Student: The target is a polymerase nucleotidyl transferase domain-containing protein, with this sequence: MDRVKLSDCTLNLSNLKNIICIGTFGSYNEDCFDKNRSDIDIMILSIKELEWADELEIEDYLVRILQNHFQHDNIHLTFINGFVYPFGELLINSNDKIIILKEKYLDYILGYSTFKRDREYLEIIREENLKNLKEYRNGLL

The starting minibinder is: MNVEEMIDKVEELVGIADEVVDDEEMSVEEMKEKLQKIKDIYFYVRKNYDKDDEEVNRYYKALIKIAKFEIGFVTFLIDEKKEEEN

Tutor: All the complexes here are modeled, so structures and binding outcomes alike are predictions rather than measurements.

Student: In the first round, does D40A+E80K in the binder improve complementarity with the target?

Tutor: No, predicted binding is about the same, so the starting design remains our reference, the best so far. Binder position 40 has no steady target contact either way. On helix 3, E80K trades a salt bridge with target R119 for a glancing contact with Y85, apparently at little cost.

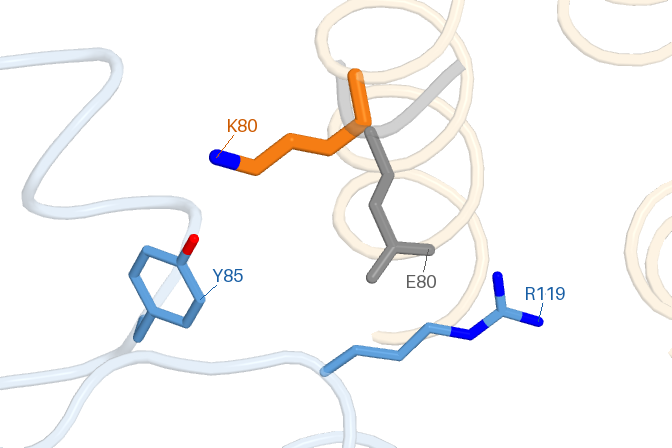
E80K near target Y85 and R119, with the old side chain gray, the new one orange and target residues blue. Here and below, any dashes link polar atoms that lie close in one sampled model; a bond that most other predictions lack is treated as absent in the text.

Student: Any binding benefit from I7L?

Tutor: No predicted benefit and no harm, so the reference stands. Either side chain on binder helix 1 rests against target Y136, R137 and L140, suggesting that this patch accepts both hydrophobic shapes.

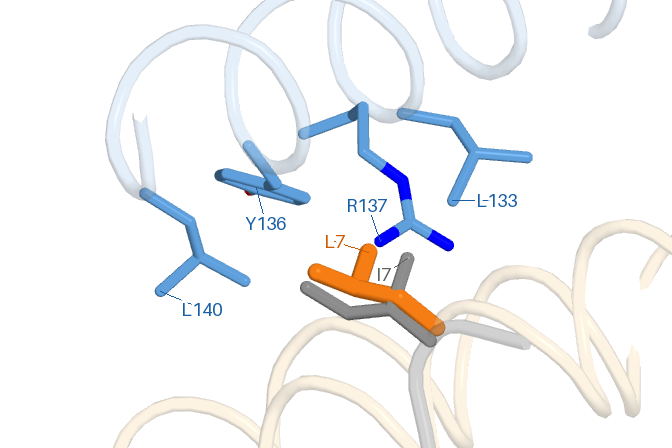
I7L with target L133, Y136, R137 and L140.

Student: Does L77S+D79E make the binder less effective?

Tutor: No, it is predicted to be about equally effective, and neither substitution is kept. On helix 3, S77 hydrogen bonds to target R119, which leucine only grazes, while D79E loses a faint contact with target Y85.

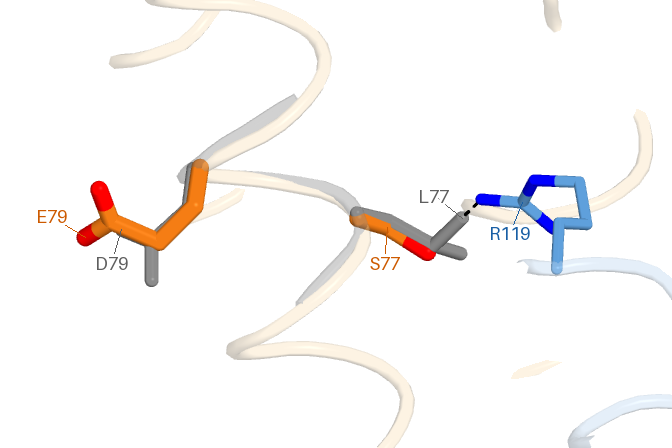
L77S+D79E near target R119, with the old binder laid onto the new pose.

Student: Does K68L weaken or strengthen the grip on the target?

Tutor: It strengthens the predicted grip, giving a new reference. The lysine on helix 3 hydrogen bonds to the backbone of target F79, whereas leucine lies against target F87. The pose shifts, and binder R46 gains salt bridges to target D39 and D41. Both the hydrophobic match and the new charge pairing may contribute.

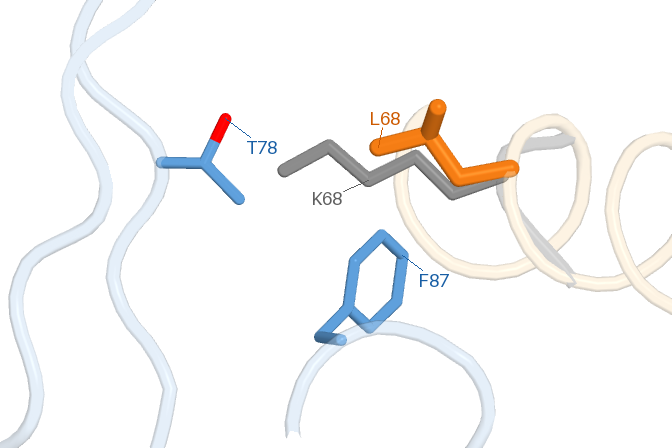
K68L near target T78 and F87, with the old binder laid onto the new pose.

Student: With L68 in place, does D18N+K61V improve the fit?

Tutor: No, modeled binding worsens, and the pair is dropped. On helix 1, D18N reduces a salt bridge with target R126 to a hydrogen bond. On helix 3, K61 lies against target W52 and pairs with E55 and E59, while valine merely brushes target E49. Either loss of charge could be responsible.

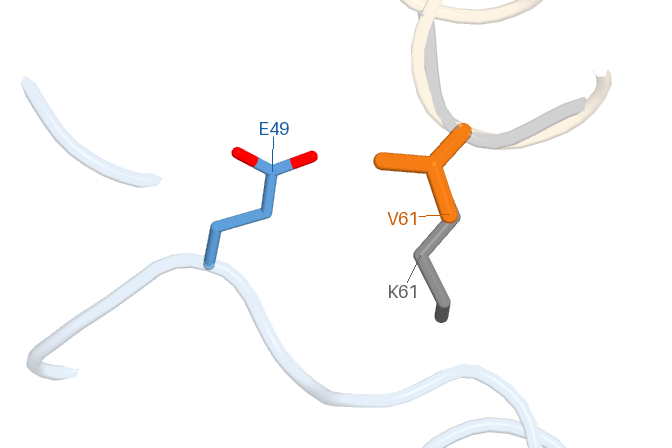
K61V near target E49, with the old binder laid onto the new pose.

Student: Is there any benefit from R58Y+A62P?

Tutor: None. It's a predicted liability, so the reference stays. Binder R58 leans on target W52, but tyrosine finds no steady partner. P62 retains alanine's contact with target Y136, though proline lacks a backbone amide hydrogen and may strain helix 3. This round cannot separate the two effects.

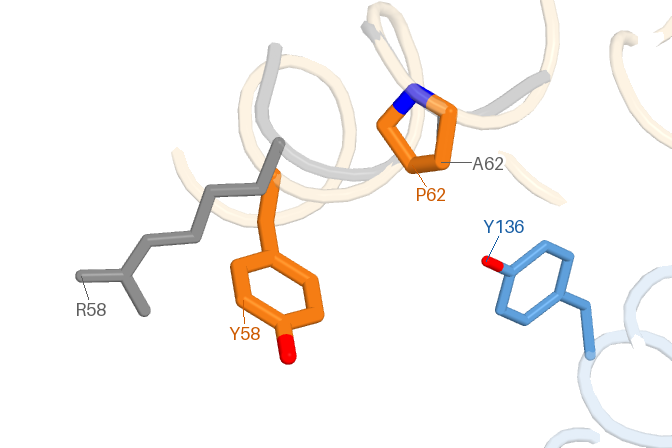
R58Y+A62P with target Y136, the old binder laid onto the new pose.

Student: Does R46Q+I66L render the binder less effective?

Tutor: Yes, less effective in the prediction, and neither is kept. On helix 2, Q46 hydrogen bonds to target H76 and the L77 backbone but gives up arginine's salt bridges to D39 and D41. Binder position 66 meets target N129 and L133 either way. The lost charge is the likelier cause, though it isn't isolated.

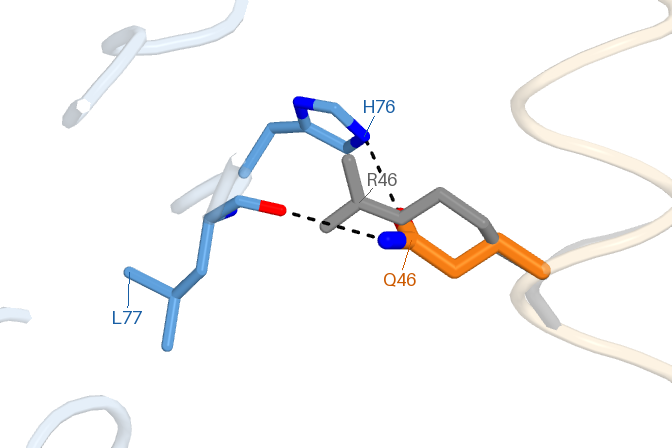
R46Q near target H76 and L77, with the old binder laid onto the new pose.

Student: Does K61R+G72A loosen or tighten the grip?

Tutor: It tightens the computed grip, and this becomes the reference. Binder R61 keeps lysine's contact with target W52 and its salt bridges to E55 and E59. Further along helix 3, G72A exchanges a backbone hydrogen bond to target Y85 for packing against Y85 and P86. This round alone can't credit either substitution.

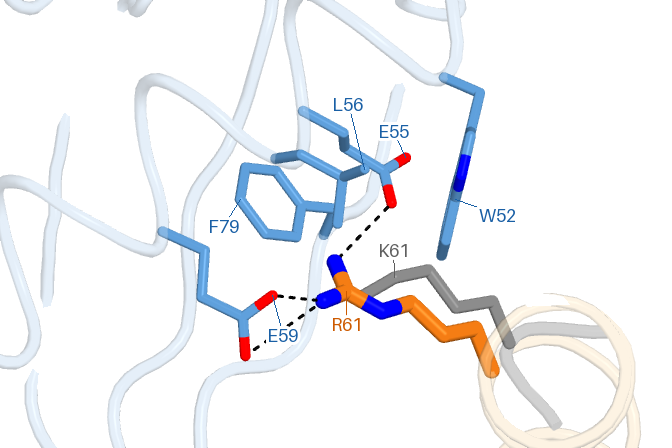
K61R with target W52, E55, L56, E59 and F79.

Student: Does F76E improve complementarity at the interface?

Tutor: No, predicted binding is essentially unchanged, and F76 stays. Its ring on helix 3 lies against target R119 and L122, while glutamate only skims target Y85. Binder F73 picks up contact with R119, which may compensate.

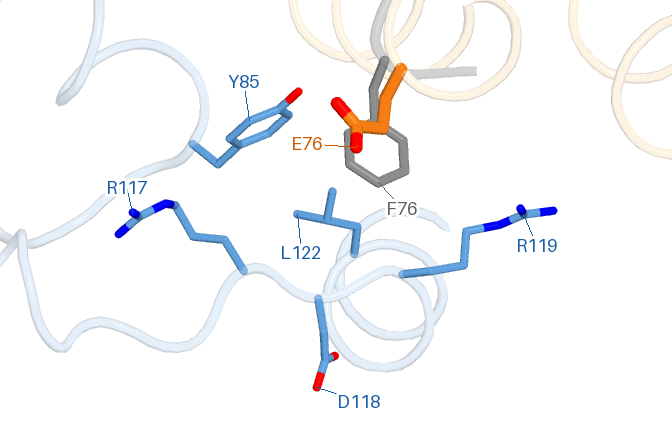
F76E with target Y85, R117, D118, R119 and L122.

Student: Any gain in binding from R46K?

Tutor: None. Predicted binding is worse, so R46 stays. Lysine still reaches target D41 and H76 but loses D39, and binder E54 and N57 lose contact with target W52. Positive charge alone seems insufficient, perhaps because arginine's broad guanidinium group spans the neighboring aspartates better.

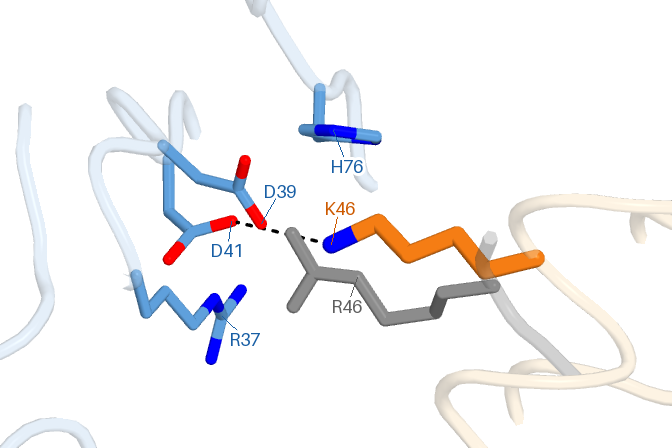
R46K with target R37, D39, D41 and H76.

Student: Is the binder less effective with E80S?

Tutor: No, it is expected to bind about equally well, and the reference holds. Serine gives up the salt bridge to target R119 without finding another partner. As in the first round, that bridge looks dispensable.

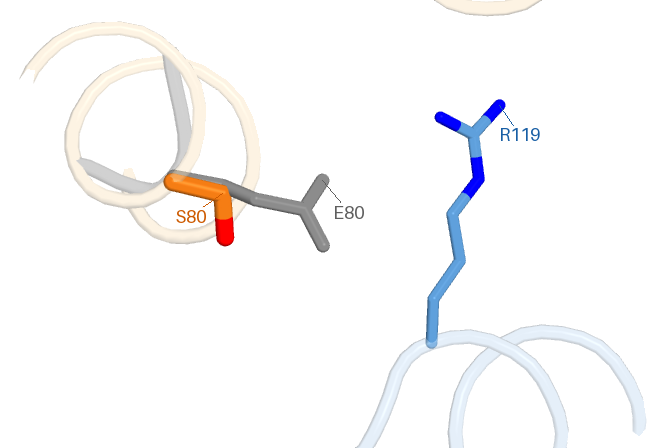
E80S with target R119.

Student: Does R58K weaken or strengthen the hold?

Tutor: Neither, the modeled hold is much the same, and R58 stays. Both side chains rest on target W52, probably because each offers a long aliphatic stretch to the ring.

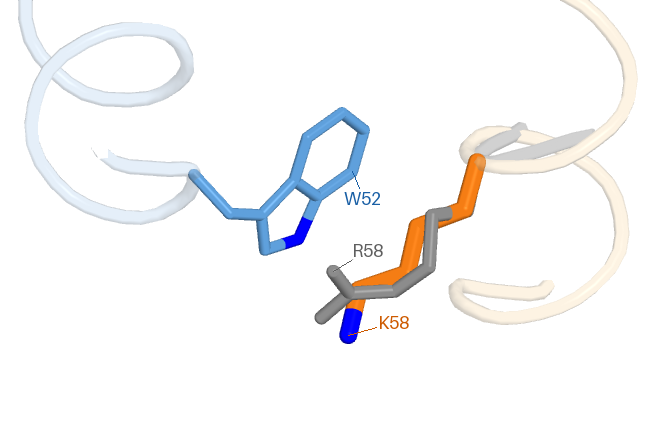
R58K with target W52.

Student: Does N57L make the surfaces fit better?

Tutor: No, computed binding is about level, so it isn't kept. Leucine on helix 3 meets target W52 as asparagine does, while binder R61 loses its contact with that ring. Extra hydrophobicity brings no evident gain here.

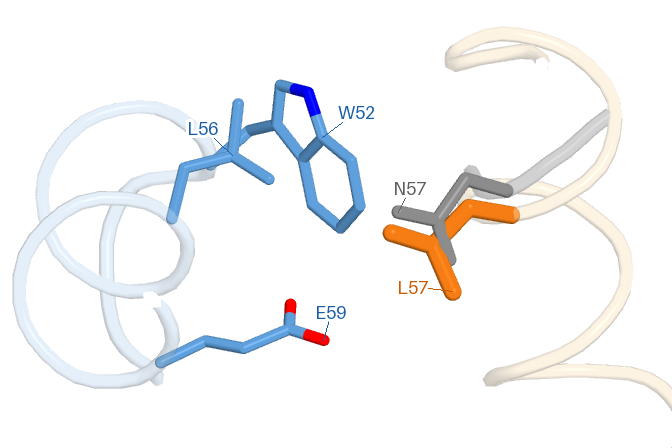
N57L with target W52, L56 and E59.

Student: Any binding benefit from A72G?

Tutor: Yes, a predicted benefit, and this is the new reference. Alanine sits against target Y85 and P86, whereas glycine only grazes them and F87. Elsewhere some contacts go, but binder K39 and F43 gain target C32 and F33, respectively, and the binder's V21 backbone hydrogen bonds to target R119. Removing the methyl group may let the binder settle better. With glycine restored, only K61R separates this design from the K68L reference, so R61 earns the credit for the gain over that one.

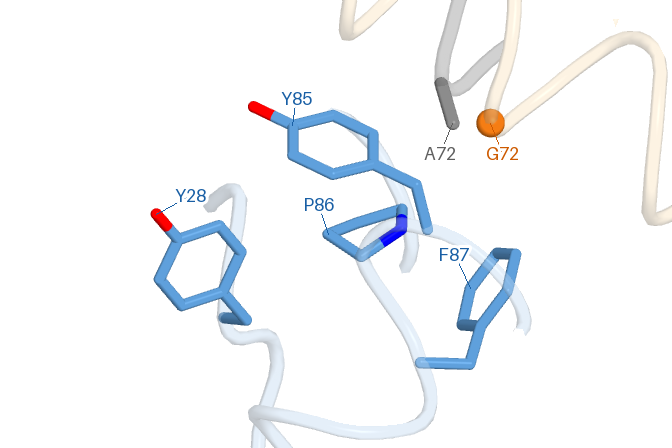
A72G with target Y28, Y85, P86 and F87.

Student: Does R61N leave the binder less effective?

Tutor: Yes, far less effective in the prediction, so R61 stays. Asparagine loses the contact with target W52 and the salt bridges to E55 and E59, and scarcely reaches target H76. The pose shifts, and the contacts just gained with target C32, F33 and R119 disappear. A short, neutral side chain seems unable to anchor this acidic patch.

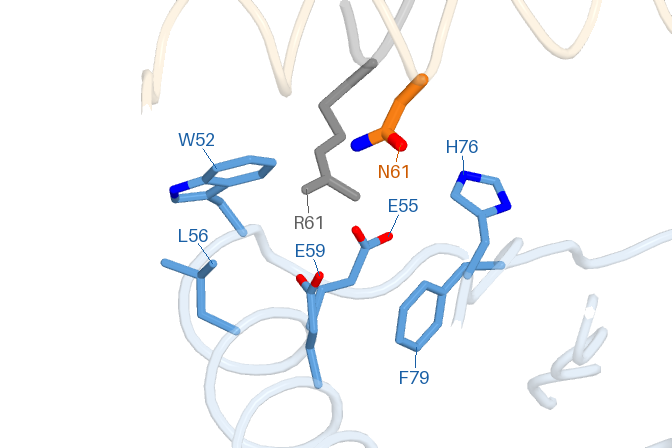
R61N with target W52, E55, L56, E59, H76 and F79.

Student: Does K65H+D79M weaken or strengthen the grip?

Tutor: It greatly weakens the predicted grip, and both are discarded. On helix 3, K65H swaps a salt bridge with target E55 for contact with target F87 and a hydrogen bond to the F79 backbone. D79M loses a hydrogen bond to target Y85. The recently gained contacts with target C32, F33 and R119 vanish here too. Either substitution could be responsible.

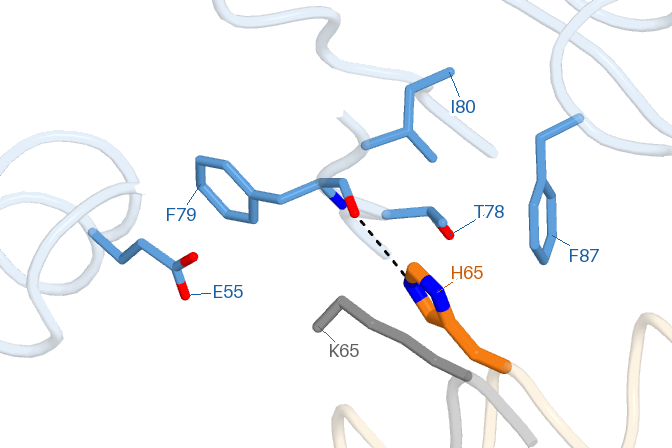
K65H with target E55, T78, F79, I80 and F87.

Student: Does R46K+R58M improve complementarity?

Tutor: No, predicted binding is far worse, and the reference stands. Neither new side chain holds a steady contact, so binder position 46 loses target D39, D41 and H76, and position 58 loses target W52. R46K alone is unfavorable on an earlier reference, but that doesn't tell us how much R58M adds here.

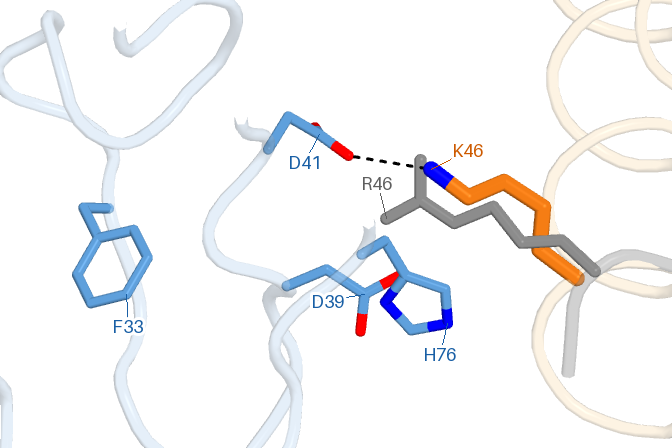
R46K with target F33, D39, D41 and H76.

Student: Which design is best overall?

Tutor: The starting binder with K61R+K68L. It is predicted to bind far better than the start, and its interface is modeled with confidence. Its sequence is: MNVEEMIDKVEELVGIADEVVDDEEMSVEEMKEKLQKIKDIYFYVRKNYDKDDEEVNRYYRALIKIALFEIGFVTFLIDEKKEEEN

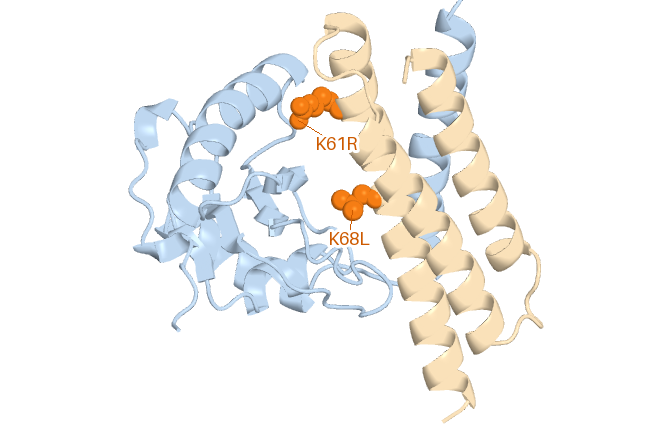
The whole final complex, with the target pale blue, the binder pale orange and the side chains that differ from the start as orange spheres.

Student: What does this target want from a binder?

Tutor: The predictions favor long, positive side chains facing its acidic patches. Binder R46 pairs with target D39 and D41, and binder R61 with target E55 and E59 beside W52. Arginine does better than lysine at both positions. They also favor leucine at binder position 68, against target F33 and F87, and glycine over alanine at 72, beside the target's Y85 and P86 loop. Keeping binder K65 and D79 looks prudent, though their effects aren't separated.

The modeled interface also rests on hydrophobic contacts. Binder V3, I7, V10 and V14 follow the target's helical surface from L130 to L140, while binder F69 and F73 cover target L122 and R126. Acidic binder residues pair with target R126 and R137. Most of these positions go unvaried, so their importance is inferred from contacts.

The binder tolerates I7L, N57L, R58K, F76E and E80S individually, without predicted gain. The predictions argue against short or neutral side chains at binder position 61, against replacing R46 and, less certainly, against proline within helix 3 or substitutions at 58 that give up target W52.